# Designing a minibinder against a DUF7793 protein

The target is a DUF7793 domain-containing protein from Bacteroidota.

Target sequence: MKKQSFKYITIWTNDEHPDVLFSAYASKLEITLDIAHELIRSRLEFCDGKPMYVLIDFTNVKSVTKEARDYMNSPDGGLKGVLGGAFLSANVVATLFINLFLKVSPPVVPAKFFTNRVDALVWLQKIRIEKLEFA

Starting minibinder: SKLLRLLEKFKDFLVSLYEQYKDKMNEKKRKVYEEAIEVFEEAIKKAKAGKSDDEIIEEFLDGMEEVGKKYGYMEGLEEIAEALEKKVDQ

In silico complex, binder last:
């Protein structure tokens, strides 16, 4: 197990899921563009730029500016080195309706929202297996 | 646009469910369906006006969050989302 705390994010690995980065953002974080850049820089430093699946705990994030969200969702920014993303959210509306939109228009980098960690891990394992079978 | 067609398909299905079952709904659930349909209609207007998909989705989620604050998330909105998800699977 490897674990590191950065300014705005704690990132760790679990030996049972060696290709998954677990992360939790700082409590009550108001994510601006500058903070978003630091979040992504921290992840890429932790994994030495290696492509990974990510499980990101958003449940304690207070807000995200439009500029930060656009950067975090960009292929050359926030999605750089991401094979697939599971996002933990306390926002019931996002869990219910964003996943509907993602299901109909699947993004190039697979993404899904969950209210619990176990379901997120099961889903990440499913897409990981599917990717290995076609590789 | 692809988002516009999806929103129209979801709205039409939700309207059909509402019309089929509204006489068996309590007043709170009817209002949840009616206001959710209005959120879809506003999103469709924005899509026809050429707003970006990101702006449309953000404003759609804000509208649904207001419905959830007003009536609760579990009794109506969760049911609506499940029904729409089953429609996608067909």
């Amino acid at each position: 197990m490897k674990k590191q705390s950065f300014k705005y994010i704690t990132i760790w690995t679990n030996d049972e899921h060696p290709d998954v980065l677990f992360s939790a953002y700082a409590s009550k974080l108001e994510i601006t563009l500058d903070i978003a850049h630091e979040l992504i820089r921290s992840r890429l430093e932790f994994c030495d730029g290696k492509p990974m699946y990510v499980l990101i705990d958003f449940t304690n994030v207070k807000s995200v500016t439009k500029e930060a969200r656009d950067y975090m969702n960009s292929p050359d920014g926030g999605l750089k080195g991401v094979l697939g993303g599971a996002f933990l959210s306390a926002n019931v509306v996002a869990t219910l309706f964003i996943n509907l939109f993602l299901k109909v228009s699947p993004p190039v980098v697979p993404a899904k929202f969950f209210t619990n960690r176990v379901d997120a891990l099961v889903w990440l394992q499913k897409i990981r297996i599917e990717k290995l079978e076609f590789a | 646009s692809k988002l516009l067609r999806l929103l129209e398909k979801f709205k039409d299905f939700l309207v059909s469910l509402y019309e089929q079952y509204k006489d068996k709904m309590n007043e709170k659930k009817r209002k949840v369906y009616e206001e959710a349909i209005e959120v879809f209609e506003e999103a469709i207007k924005k899509a026809k006006a050429g707003k970006s998909d990101d702006e449309i989705i953000e404003e759609f989620l804000d509208g649904m969050e207001e419905v959830g604050k007003k009536y609760g998330y579990m009794e109506g909105l969760e049911e609506i989302a499940e029904a729409l998800e089953k429609k996608v699977d067909q």

All structures and outcomes here are computed predictions, untested by experiment.

## Side chains on binder helices 1, 3 and 4

What happens to predicted binding with L14F is that it drops sharply. L14, on helix 1, has no lasting contact with the target, yet with phenylalanine the binder can no longer be placed reliably. The contacts do not explain this, though the larger ring may disturb the binder's own packing. The starting sequence remains the working design.

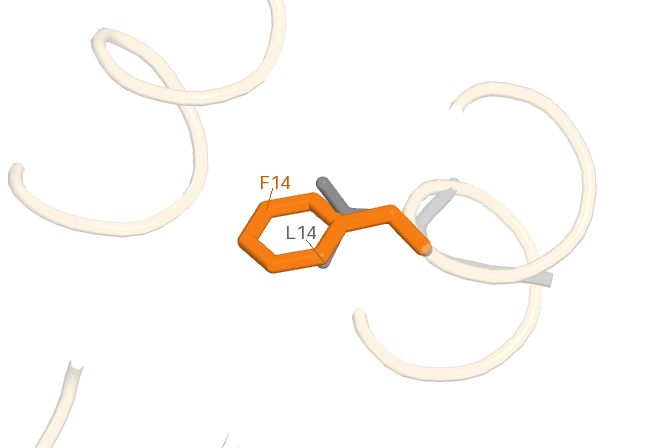
L14F, with the old side chain in gray and the new in orange; target residues, blue in the close-ups, are too distant to appear here. In every panel, a dashed line is a polar contact in that particular model; the text follows the consensus of the predictions, so the two can differ.

For L61W, the model expects binding to fall steeply. L61, on helix 3, rests against target I98, while the tryptophan mutant finds no dependable binding position. Both residues are hydrophobic, so the bulk or shape of the indole is the likelier problem. L61 stays.

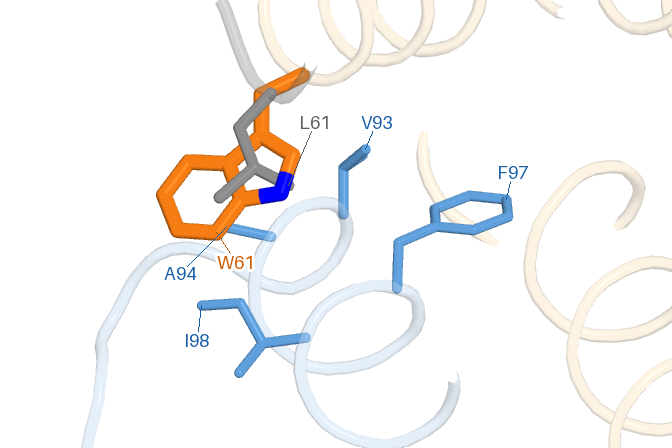
L61W beside target V93, A94, F97 and I98.

With M74F, the modelled complex seems more tightly bound. M74, on helix 4, has no consistent partner, whereas F74 reaches target V92. Binder L77 also picks up target V93, although binder Y73 and V88 let go of target V92 and K103, respectively. A rigid ring may cover this pair of valines better than a flexible methionine. M74F enters the working design.

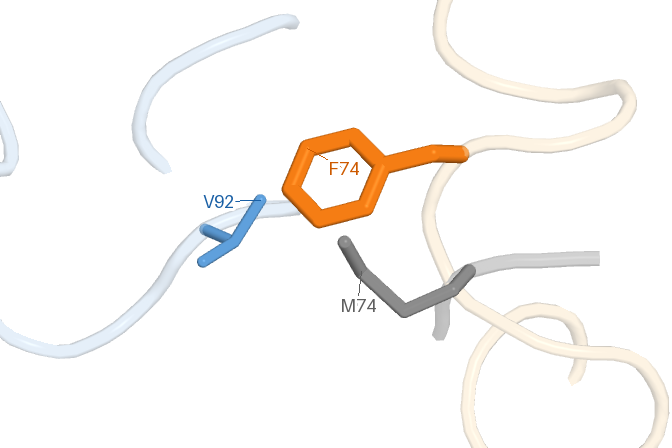
M74F beside target V92.

## Around target V93, F97 and I98

The L61K mutant's predicted engagement with the target fades drastically. In the working design, L61 lies against target F97 and I98; with lysine, no reliable complex forms. A charge is probably costly to bury among these nonpolar side chains, and the replacement is dropped.

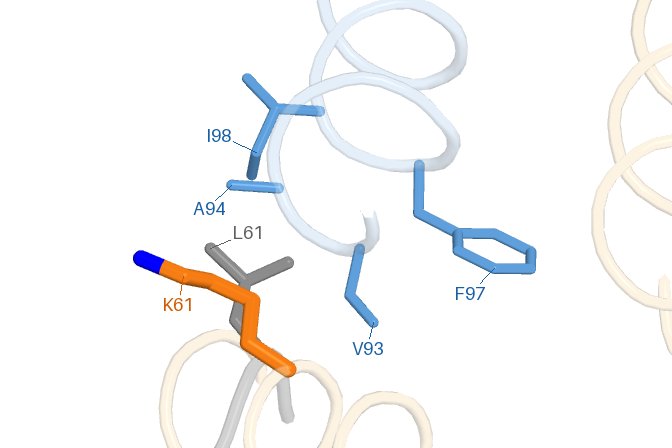
L61K beside target V93, A94, F97 and I98.

Relative to the working design, L77F weakens the predicted association. L77, on helix 4, meets target V93, and F77 keeps that contact while adding target F97. Binder E58 also gains a salt bridge to target R69, and binder E65 meets target N91. These gains do not explain the decline, although the ring may crowd its neighbors. L77 stays.

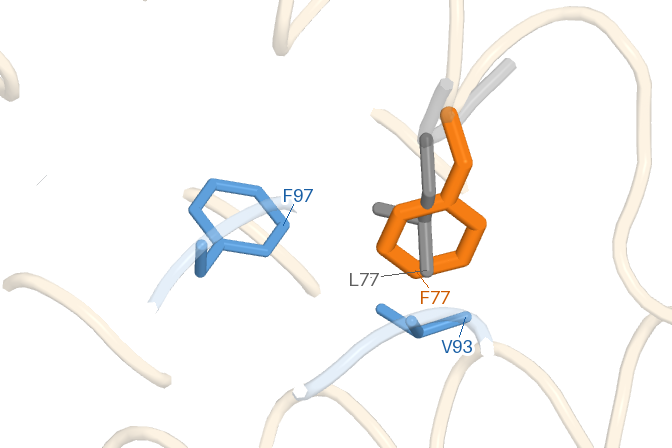
L77F beside target V93 and F97.

The F60N mutant is expected to bind far less avidly than the working design. F60, on helix 3, sits against target F97 and F101, but with asparagine the binder's placement becomes uncertain. A small polar amide presumably cannot fill the ring's place in this aromatic cluster. F60 is retained.

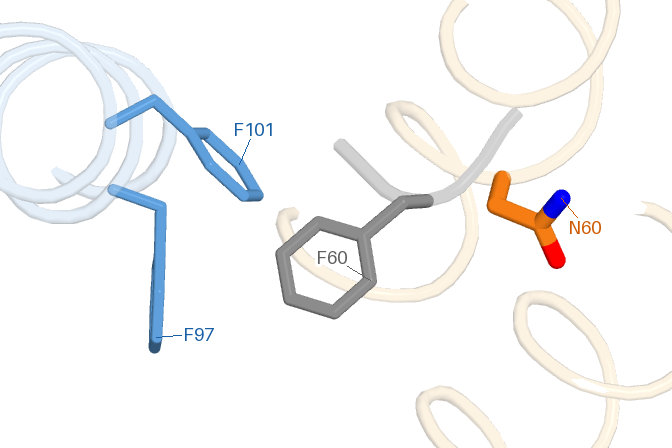
F60N, overlaid on the working design's pose, with target F97 and F101.

What happens to computed binding with M64R is that it goes far down. M64, one helical turn from F60, also leans on target F97, and the arginine mutant has no convincing bound arrangement. Arginine is long and flexible too, but its charge likely suits this greasy surface poorly. M64 stays.

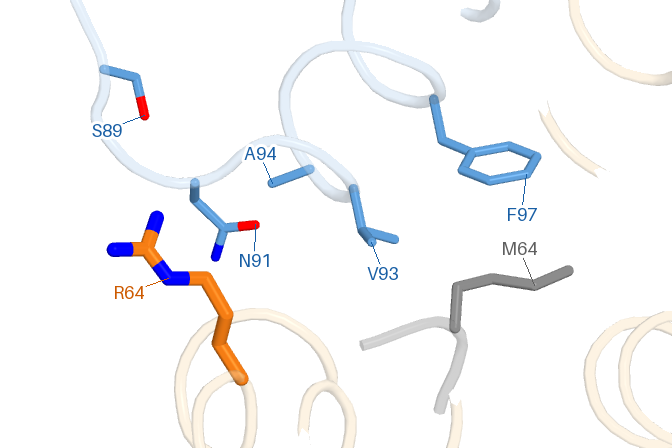
M64R, overlaid on the working design's pose, with target S89, N91, V93, A94 and F97.

## Target R69 and the helix from F97 to V104

For L6E+F10V+D54Y, the model expects binding to fall a long way. On helix 1, L6 covers target F101 and V104, while E6 keeps only V104. F10 meets target L100 and V104, while V10 holds neither. On helix 3, D54 forms salt bridges with target K66 and R69 near the like-charged D70; Y54 instead lies against R69 and hydrogen-bonds to it.

New contacts from binder L3 to target F101 and binder E58 to target R69 do not make up the difference. Lost hydrophobic cover is a plausible cause, but no single replacement can be blamed. None is kept.

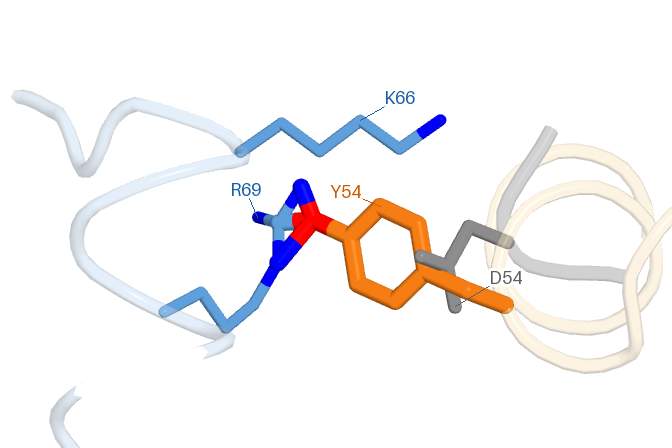
D54Y beside target K66 and R69.

With L61T, the predicted complex seems much more loosely bound. Leucine's packing against target F97 and I98 gives way to an uncertain placement. Since tryptophan, lysine and the shorter threonine all fare badly, this site appears to need both leucine's size and its nonpolar character. L61 again stays.

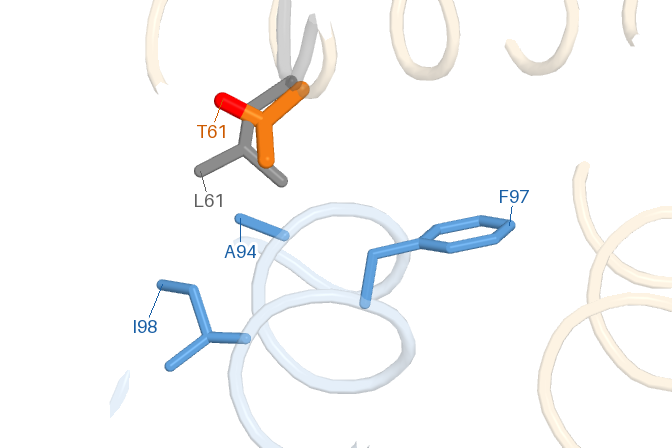
L61T, overlaid on the working design's pose, with target A94, F97 and I98.

The I80T mutant's modelled engagement with the target fades sharply. I80, on helix 4, only grazes target F97, yet threonine leaves no trustworthy complex. So slight a contact hardly explains the loss; isoleucine may instead support the binder's core behind the interface. I80 is retained.

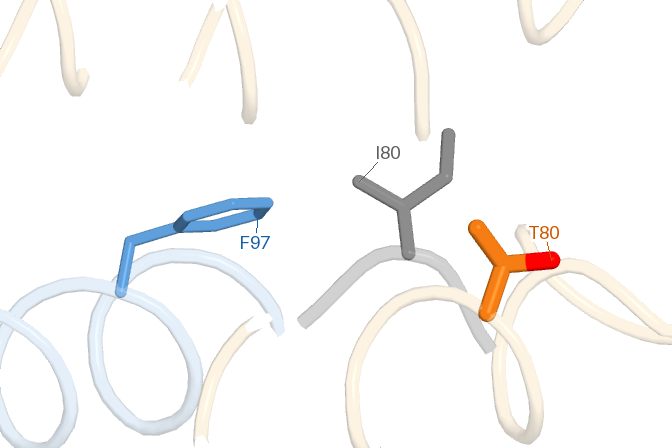
I80T, overlaid on the working design's pose, with target F97.

## The flanks at target V92 and R69

Relative to the working design, E65D+G76V+E78I strengthens the predicted association. On helix 4, E78 meets target L96, while I78 covers both V92 and L96. Position 76 has no lasting target contact as glycine or valine. On helix 3, E65 brushes target N91 and V93, and D65 brushes only N91.

Elsewhere, binder L3 gains target F101 and binder E58 pairs with target R69. Binder D54 loses its bridge to target K66, and binder E85 its packing against target K103. Isoleucine plausibly suits this nonpolar patch better than glutamate, but its share of the gain is not isolated. All three replacements are carried forward.

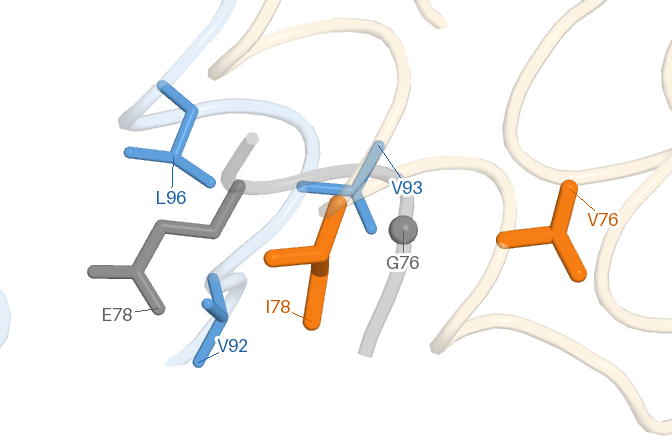
E78I and G76V, with target V92, V93 and L96.

The E58Y mutant is predicted to bind more avidly than the working design. On helix 3, glutamate's salt bridge to target R69 gives way to tyrosine lying against that arginine, and binder D54 takes up the bridge. R69 may be better served by a ring and an acid together than by an acid alone. E58Y joins the working design.

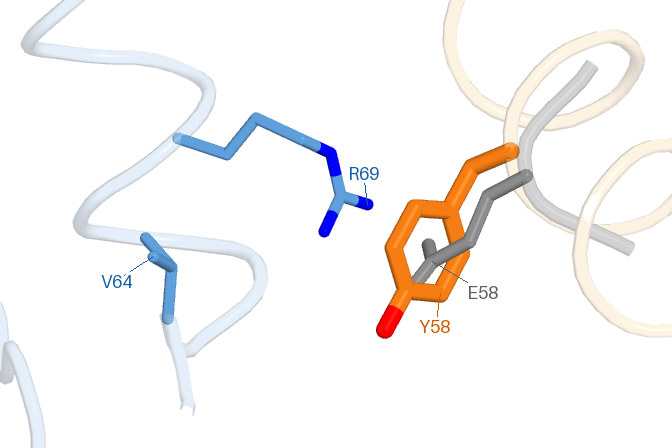
E58Y beside target V64 and R69.

## Around the binder's turn between helices 3 and 4

What happens to predicted binding with F74G is that it goes down. F74 now rests on target V93, which glycine scarcely reaches, and binder D54 loses its bridge to target R69. As with the earlier comparison to methionine, the ring seems to provide useful cover. F74 stays.

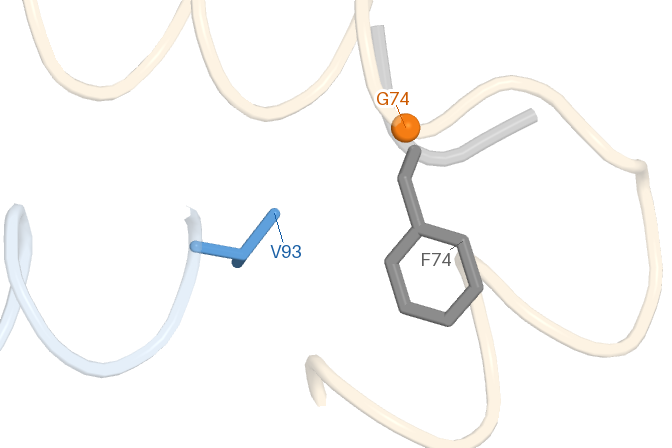
F74G beside target V93.

For G72D, the model expects binding to hold about level. This loop position has no persistent target contact before or after, which may be why a charge is tolerated. Binder E85 gains a contact with target L100 to no clear benefit, and the working design keeps G72.

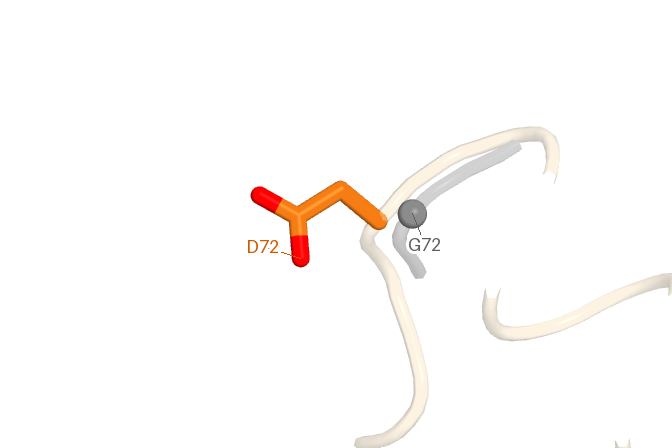
G72D, with no target residue near enough to show.

With K69E, the computed complex seems about as tightly bound. Neither lysine nor glutamate at this helix 3 position engages the target consistently, so its charge appears to matter little. The replacement is not adopted.

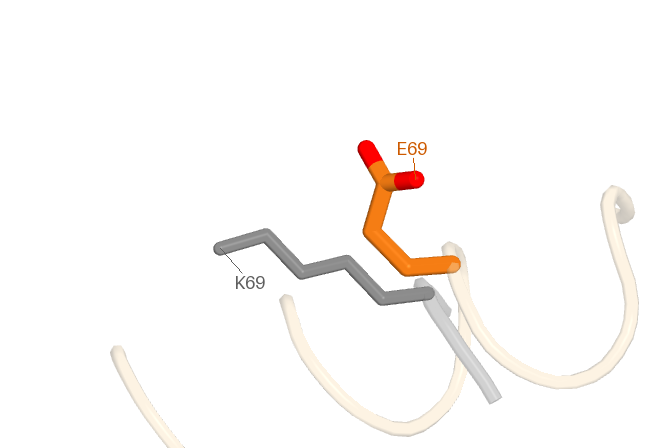
Binder K69E, with no target residue near enough to show.

## Contacts with target V93 and K66

The Y58E+D65Q+G68L mutant's predicted engagement fades greatly. All three positions lie on helix 3. E58 trades tyrosine's packing against target R69 for a salt bridge. Q65 brushes target N91, as D65 does, and also V93. L68 presses on target V93, where glycine has no lasting contact.

Binder E55 loses its packing against target K66 and binder I78 loses target V92, while binder E85 regains packing against target K103. Undoing the favorable E58Y probably contributes, and leucine may wedge the surfaces apart, but the effects cannot be separated. None is kept.

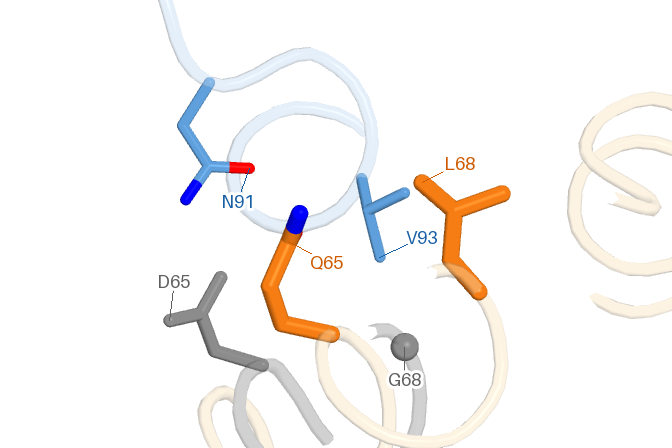
D65Q and G68L beside target N91 and V93.

Relative to the working design, F40T+E55Y+F74Q greatly weakens the modelled association. F40, on helix 2, skims target F97, and T40 loses even that. On helix 3, Y55 keeps glutamate's packing against target K66 but cannot form its salt bridge. Q74 only grazes target V93, on which F74 rests, and binder D54 loses its bridge to target R69. Poorer core packing, lost charge pairs and reduced hydrophobic cover could each contribute. The working design is unchanged.

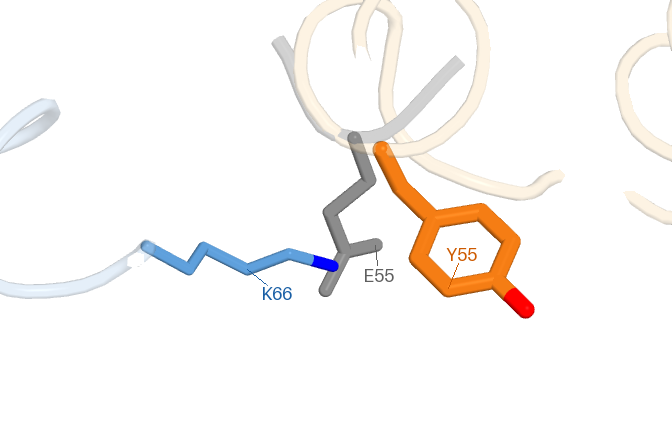
E55Y beside target K66.

## The interface as a whole

The best design is M74F+E65D+G76V+E78I+E58Y. It is predicted to bind far better than the starting sequence, and its interface is modelled with confidence.

Final sequence: SKLLRLLEKFKDFLVSLYEQYKDKMNEKKRKVYEEAIEVFEEAIKKAKAGKSDDEIIYEFLDGMDEVGKKYGYFEVLIEIAEALEKKVDQ

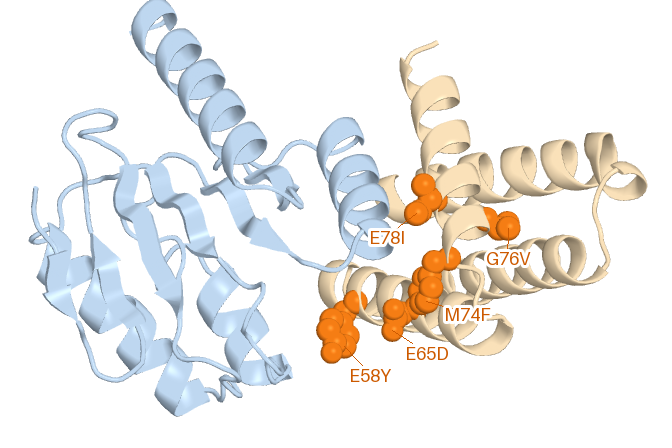
The final complex, with the target in pale blue, the binder in pale orange and side chains that differ from the start as orange spheres.

The predictions favor a closely fitted hydrophobic face against the target helix running from V92 to V104. At its center, binder F60 meets target F97 and F101, binder M64 meets target F97, and binder L61 meets target A94 and I98. The preferred side chains are an aromatic at 60, a flexible nonpolar chain at 64 and leucine at 61. Binder L3, L6, L7, F10, I57, A81, L84 and V88 extend this cover across target L96, L100, F101 and V104.

At target V92, V93 and L96, the predictions favor a ring at binder position 74 and leucine over phenylalanine at 77. Isoleucine at 78 also fits, though it is tested only alongside other replacements. The target's basic residues pair with acids: binder D54 with target R69, binder E55 with target K66, and binder E85 and D89 with target K103. At binder position 58, tyrosine against target R69 is preferred to glutamate.

The predictions argue against charged or small polar residues at binder positions 60, 61 and 64, and against extra bulk at 61 and 77. They also favor keeping binder L14 and I80, which appear to matter despite little or no direct contact with the target.